Fitting an antibody to a bacterial NIPSNAP domain

This site on a bacterial NIPSNAP domain-containing protein is chemically mixed. Leucine, proline and isoleucine share a mostly helical surface with acidic and basic side chains, so a binder has to cover nonpolar groups without leaving charged ones cut off from both water and a partner.

The target sequence: MFYRKKTYQVKSEFVSTFNKHFNQNLLPTQIKHGSRLVGRWMTNDQDGLVEIFAIWEYDSYGSYVQIEEEVRGDRAHVKRVKDWYDRHGGRDYVISKQLVSVNDEEIYSTVER

The starting antibody Fv: VH: QVQLQQSGPELVRPGASVKMSCKASGYTSTYQFMHWVKQRPGQALEWIGMIFPAAGITTLNQKFRGKATLNVDKSSNTAYMQLSSLTSEDSAVYYCARQQRIIDYWGQGTTLTVSS VL: DIQMTQSPASLSASVGETVTITCRASENIETKLTWYQQKQGKSPQLLVYNANKLAEGVPSRFSGSGSGTQFSLKINSLQPEDFGGYFCQHSYGDSYTFGGGTKLEVK

Modelled complex:
């Protein structure tokens, strides 16, 4: 098993918009190409910021690489994401003003079975 | 065991609407696509569309826009398809099929007969 | 939209023969092609996914090949249970178009 954790620090006023985008646009495409969502969570508002993070599960590193390539090559998905950015002020605006930071890291299970 | 149990045969008049169901068991449908497929007697399979239950997001084949409406009831693990303004061209067997990465399980089919 | 052209539409063969069915996509679909078997009066059954991967429980006499726009399903040493319908389907993008089908009949 191979695991990834993706973490965002999101402006509180954008949380609802970003979560809707994830549920409607990002999650279905990830599932279609073979990613498995362990869970996605957010914290309480702290000084106008909310931490949102997800844990993803893959059969292997090779599967993860292949799935990421398939997602990047999904023309319909890429267009939907571009159109979503365009509706919310453009990619540069969203990334600089609403999604304050992004971290994507490999994580490891500490529990043996 | 993964099973997709579809509703029974329907006999309807032209101009009516019909709603058919596909009940999933042996898995939780929330994060699994459900597809709908049409097949007239002796003819090819025709993809109608799909729904992703978690978000309620549907994608339809252009030919079925205005004809088919897809819905889910997540609490009962049941997908629904409604067909409107029925004509004899809608007489067919309709299948539901599950997808996570690939389409791997199919329902038994629902036969729709549209006759006056 | 991506068109799928499946050939032949019908095929007669004897038990023990080897047959090949083809699908052509109007655009590059990479390896996003699936083959189904459908027996008379039954729902489709998955045979091959991602162009060349056998589904669980499918006999090794079935094999898929191809990428891009040209794909084939080969059935070595036909058995009586292999006669019936065969369909290809692409899953490229948000579209899931089927080929026209092949009826495999006993000679």
């Amino acid at each position: 098993m191979f695991y990834r954790k993706k973490t965002y620090q999101v402006k509180s006023e954008f949380v609802s918009t970003f979560n809707k985008h994830f549920n409607q646009n990002l999650l279905p495409t990830q599932i279609k190409h073979g990613s498995r969502l362990v869970g996605r969570w957010m914290t309480n508002d702290q000084d106008g910021l909310v931490e949102i993070f997800a844990i993803w599960e893959y059969d292997s590193y090779g599967s993860y690489v292949q799935i990421e390539e398939e997602v990047r090559g999904d023309r319909a998905h890429v267009k939907r994401v571009k159109d979503w950015y365009d509706r919310h002020g453009g990619r540069d605006y969203v990334i600089s003003k609403q999604l304050v930071s992004v971290n994507d890291e490999e994580i490891y299970s500490t529990v043996e079975r | 065991q993964v099973q997709l149990q579809q509703s029974g045969p329907e006999l309807v008049r032209p101009g009516a609407s019909v709603k058919m169901s596909c009940k999933a068991s042996g898995y939780t449908s929330t994060y699994q696509f459900m597809h709908w497929v049409k097949q007239r007697p002796g003819q090819a399979l025709e993809w109608i569309g799909m729904i992703f239950p978690a978000a309620g997001i549907t994608t339809l084949n252009q030919k079925f826009r205005g004809k088919a409406t897809l819905n889910v009831d997540k609490s009962s693990n049941t997908a629904y398809m409604q067909l409107s303004s029925l004509t004899s061209e809608d007489s067919a067997v309709y299948y539901c099929a599950r997808q996570q990465r690939i389409i791997d399980y199919w329902g038994q089919g629902t036969t729709l007969t549209v006759s006056s | 939209d991506i068109q799928m052209t499946q050939s032949p539409a019908s095929l007669s063969a004897s038990v023990g023969e080897t047959v090949t069915i083809t699908c052509r996509a109007s655009e590059n679909i990479e390896t996003k092609l699936t083959w189904y078997q459908q027996k008379q009066g039954k729902s489709p059954q998955l045979l091959v996914y991602n162009a060349n991967k056998l589904a669980e429980g499918v006999p090794s006499r079935f094999s898929g090949s191809g990428s891009g726009t040209q794909f084939s399903l080969k059935i070595n040493s036909l058995q009586p249970e292999d006669f019936g319908g065969y369909f290809c389907q692409h899953s490229y993008g948000d579209s899931y178009t089927f080929g026209g089908g092949t009826k495999l009949e006993v000679k």

All structures and outcomes here are computed rather than measured, with each effect taken from a comparison of predicted interfaces. Antibody residues carry H: or L: for the heavy or light chain, target residues have no prefix, and numbering is sequential along each chain. Each variant is made from, and compared with, the working design, which is the best so far.

At the start, heavy-chain aromatics cover L27, P28, I31 and K32, while the light chain forms salt bridges with K32, E70 and R80.

The variant L:E27->Q + L:Y96->F is predicted to diminish binding sharply. Position L:27 has no stable contact in either form. L:Y96, in CDR-L3, only grazes K32, and without its hydroxyl even that contact fades, while H:R101 lets go of H33. The faint contacts of the changed residues do not explain so large an effect.

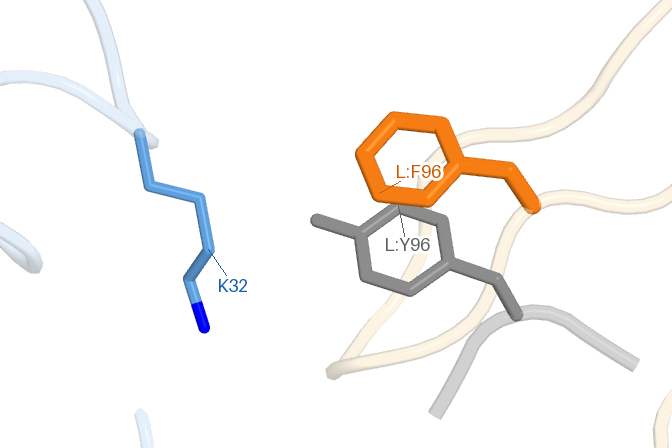
L:Y96->F beside K32, with the old side chain in gray, the new one in orange and the target in blue. These views use one predicted model apiece and draw its polar contacts as dashes; some don't hold up in repeat predictions, and the text doesn't count them.

For H:F33->Y + H:I57->V, the predicted effect is negative. In CDR-H1, tyrosine keeps the ring against P28 and K32 and adds a hydrogen bond to the P28 backbone. In CDR-H2, valine still reaches Q24. The new bond may not repay the cost of stripping water from the hydroxyl.

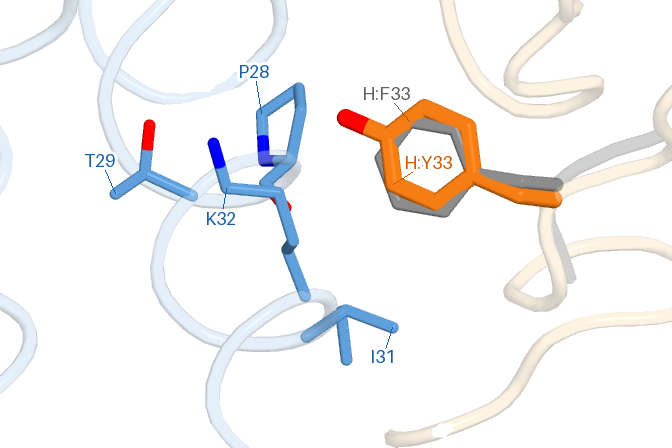
H:F33->Y among target residues P28, T29, I31 and K32.

H:I57->V + L:G93->S is expected to enhance affinity. The serine in CDR-L3 retains glycine's backbone hydrogen bond to K32 and adds bonds to D74 and the A76 backbone, while L:D94 settles against A76. Since valine simply preserves the Q24 contact, the small polar side chain is the likelier source of the gain. Both changes enter the working design.

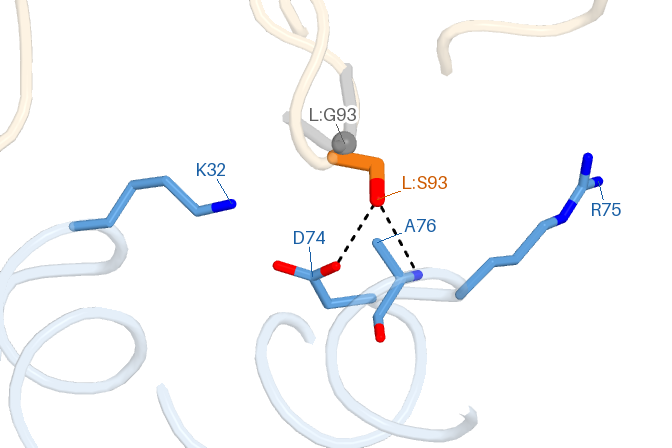
L:G93->S with target residues K32, D74, R75 and A76.

With H:Y31->R + H:V57->H, the antibody is less likely to bind, by the model. Arginine in CDR-H1 gives up tyrosine's contact with L27 to lie against L37 and hydrogen-bond to its backbone, and histidine scarcely reaches Q24. Both positions may prefer less polar side chains.

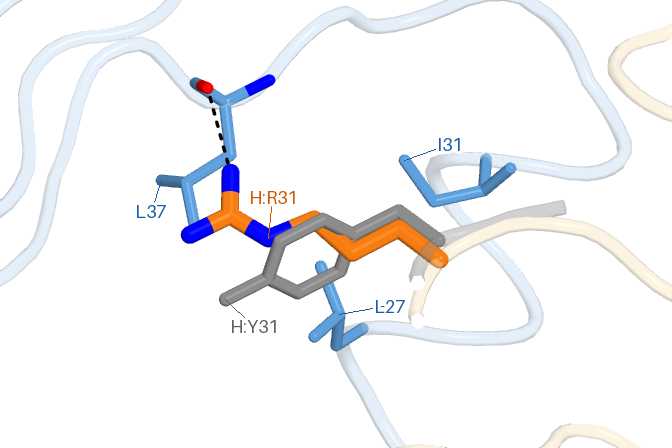
H:Y31->R near target residues L27, I31 and L37.

L:Y92->M + L:Y96->F is predicted to be harmful. The L:Y92 ring in CDR-L3 rests against R75, but methionine finds no lasting partner, and the light touch between L:96 and K32 disappears again. A flat ring often suits arginine's flat charged group, an arrangement that flexible methionine may fail to reproduce.

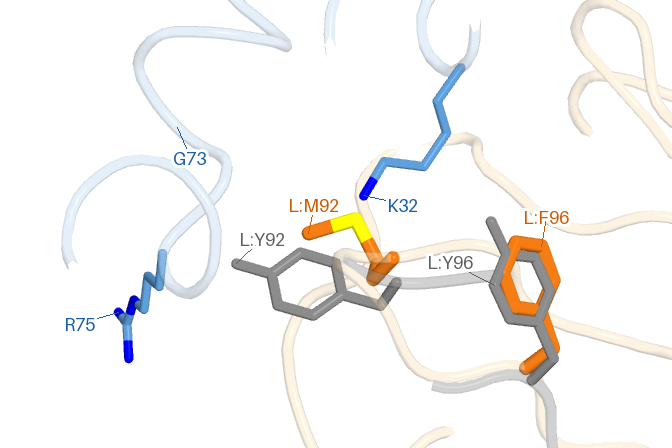
L:Y92->M + L:Y96->F with target residues K32, G73 and R75.

The predicted effect of H:F33->T + L:K32->N is strongly negative. Threonine loses the ring's contacts with P28 and K32, and asparagine in CDR-L1 loses the salt bridge to E70. Both replacements seem too short to reach the target, and their shares of the damage cannot be separated.

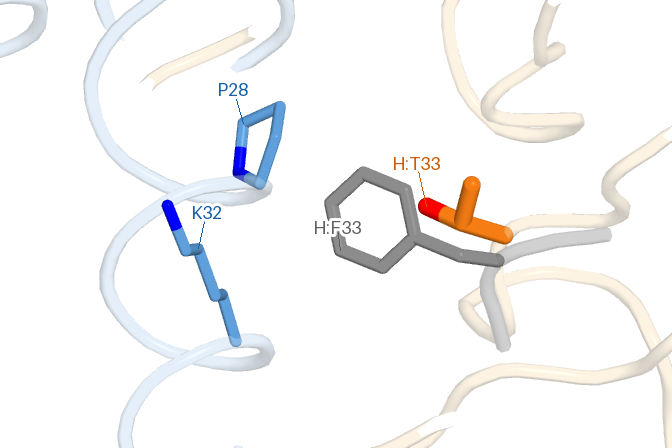
H:F33->T beside target residues P28 and K32.

H:Y31->L + L:K32->Y + L:K53->R is predicted to boost binding. Leucine keeps L27 and also meets I31 and L37, an aliphatic side chain among its own kind. L:Y32 exchanges the salt bridge for close contact with H33 and E70, which suggests that covering this spot can substitute for pairing its charge. Position L:53, in CDR-L2, has no stable contact before or after. All three changes are carried forward.

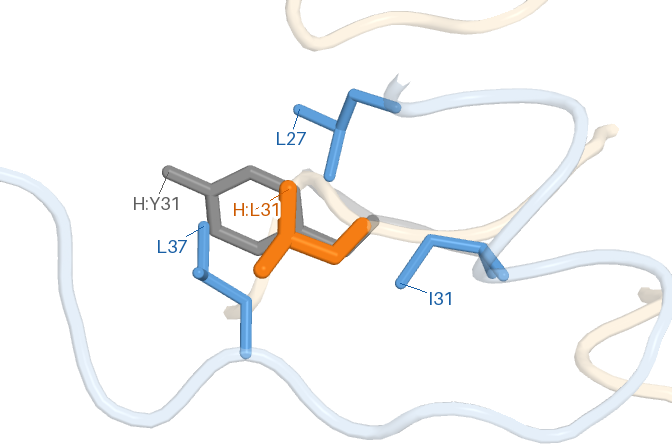
H:Y31->L among target residues L27, I31 and L37.

H:F33->I + L:Y92->D is expected to reduce affinity greatly. Isoleucine keeps K32 but shifts from P28 to I31. Aspartate leaves R75, despite their opposite charges, and only brushes D74 and A76. H:L31 also loses L27, and L:Y32 loses H33, so the original rings may help seat other parts of the interface.

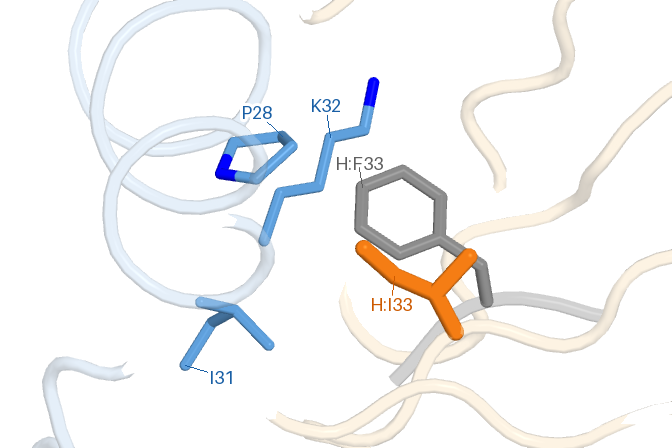
H:F33->I with target residues P28, I31 and K32.

H:Q100->L + L:S93->K has a negative predicted effect. Position H:100, in CDR-H3, skims I31 and K32 either way. Lysine forfeits serine's hydrogen bonds to K32, D74 and A76 and lies against R75, placing positive charges together. The nearby salt bridge from L:E27 to R75 also breaks. Lost bonds and repulsion are plausible causes.

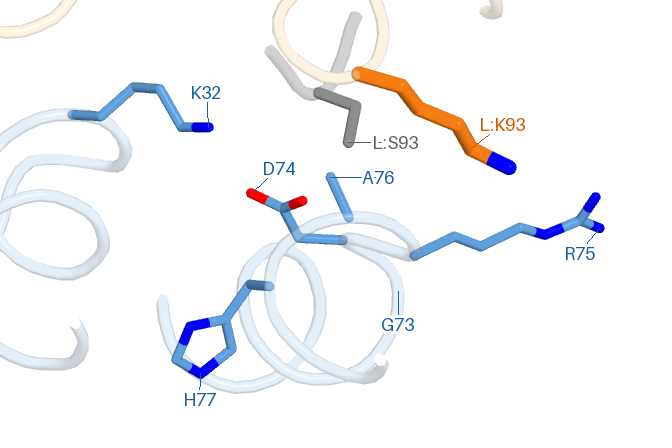
L:S93->K beside K32 and the target stretch from G73 to H77.

By the model, H:F33->V + L:Y92->N makes the antibody far less likely to bind. Valine loses P28 and hardly reaches I31 or K32, while H:L31 comes away from L27, I31 and L37. Asparagine trades the R75 contact for a hydrogen bond to the G73 backbone, apparently poor compensation for so much lost packing.

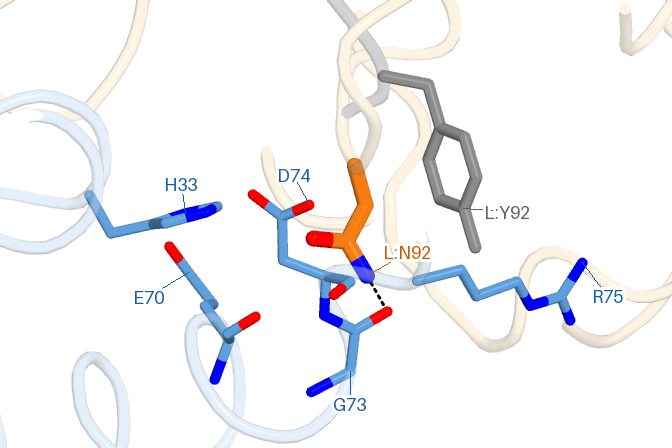
L:Y92->N with target residues H33, E70, G73, D74 and R75.

H:V57->F + L:Y92->F is predicted to be very harmful. The bulkier H:F57 meets R80 instead of Q24, L:F92 leaves R75 and only grazes K32, and L:D94 loses its salt bridge to K32. The added bulk, the missing hydroxyl or both may shift how the antibody sits.

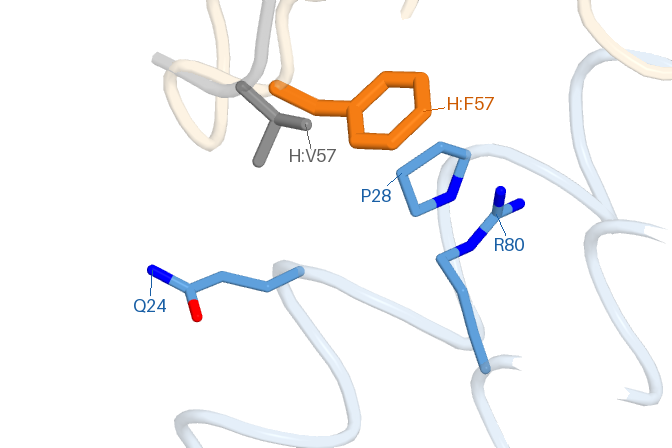
H:V57->F near target residues Q24, P28 and R80.

For H:Q99->E + L:E30->N, the predicted effect is positive. Glutamine in CDR-H3 merely brushes K32, whereas glutamate, similar in shape but negatively charged, forms a salt bridge with it. The L:S91 backbone also bonds to K32, and L:Y32 bonds to E70. In exchange, H:L31 loses L27 and L37, and H:R101 gives up its bond to H33 and approaches the like-charged R36. As L:30 has no stable contact in either form, the salt bridge is the likelier explanation. The working design takes both changes.

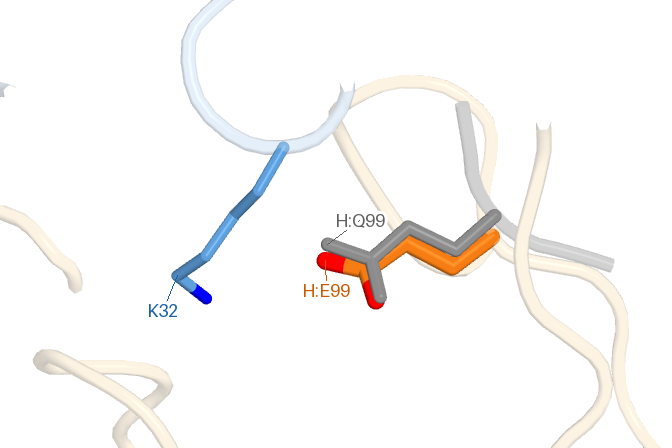
H:Q99->E beside target residue K32.

H:L31->G + L:Y96->F is expected to reduce affinity severely. In the working design, H:L31 lies against I31 and L:Y96 now hydrogen-bonds to K32. The changes remove the groups responsible, but the variant cannot be placed reliably on the target, so its own contacts are unknown.

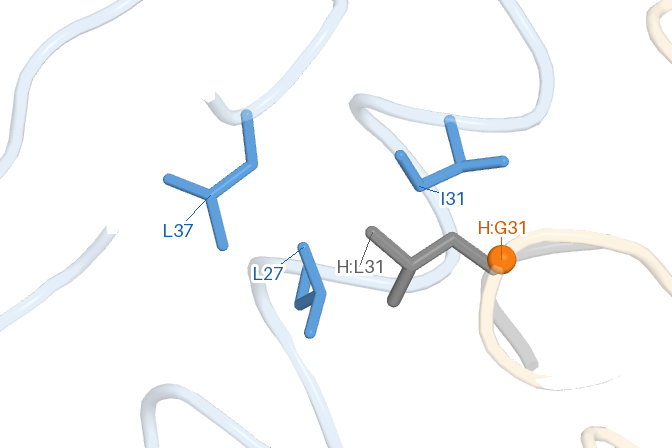
H:L31->G near L27, I31 and L37, with the variant laid onto the earlier design's pose.

H:R101->G + L:Y92->A + L:S93->G is predicted to diminish binding substantially. Trimming these side chains removes the contact of H:101 with G34, those of L:92 with G73 and R75, and those of L:93 with D74 and A76. H:E99 and L:Y96 also lose their bonds to K32. H:L31 regains L27 and L37, but this apparently cannot replace the polar network.

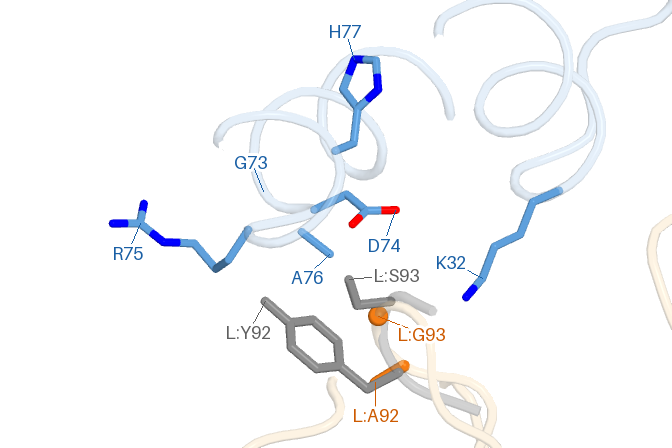
L:S93->G + L:Y92->A with K32 and the target stretch from G73 to H77.

With H:Q32->Y + H:R101->G, the predicted effect is strongly negative. Tyrosine in CDR-H1 loses glutamine's marginal contact with I31. Glycine bonds backbone to backbone with I31 in place of arginine's contact with G34, and the salt bridge from H:E99 to K32 breaks. Both variants with glycine here lose that bridge, so H:R101 may help hold CDR-H3 in shape.

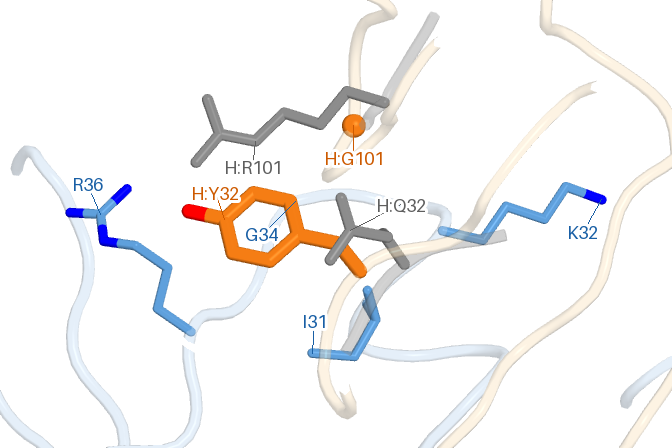
H:R101->G + H:Q32->Y with target residues I31, K32, G34 and R36.

The best design overall carries H:Y31->L + H:I57->V + H:Q99->E + L:E30->N + L:K32->Y + L:K53->R + L:G93->S, and by the model it is far more likely to bind than the starting antibody. Its interface is predicted with confidence.

Its sequence: VH: QVQLQQSGPELVRPGASVKMSCKASGYTSTLQFMHWVKQRPGQALEWIGMIFPAAGVTTLNQKFRGKATLNVDKSSNTAYMQLSSLTSEDSAVYYCAREQRIIDYWGQGTTLTVSS VL: DIQMTQSPASLSASVGETVTITCRASENINTYLTWYQQKQGKSPQLLVYNANRLAEGVPSRFSGSGSGTQFSLKINSLQPEDFGGYFCQHSYSDSYTFGGGTKLEVK

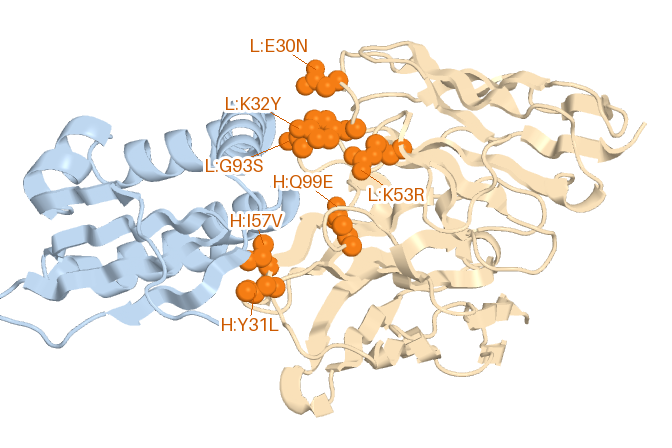
The whole final complex, with the target in pale blue, the antibody in pale orange and the side chains that differ from the start as orange spheres.

The predictions favor a binder that surrounds target K32, with phenylalanine at H:33 spanning it and P28, a carboxylate at H:99, and hydrogen bonds from tyrosine at L:96 and the backbone of L:91 and L:93. The nonpolar patch of L27, P28 and I31 is served by H:F52 and H:L31, with a compact aliphatic residue at H:57 beside Q24. Along the polar stretch from E70 to R80, the favored residues are tyrosines at L:32 and L:92, serine at L:93, and acids at L:27 and L:94 facing R75 and R80.

Because changes always came in groups, these single-position preferences are inferences. The predictions argue against shrinking H:F33 or adding a hydroxyl to it, replacing the CDR-L3 tyrosines even with phenylalanine, or putting a ring at H:57, a positive charge at L:93, or glycine at H:31 or H:101. They favor new polar bonds that preserve the aromatic contacts with P28, K32 and R75.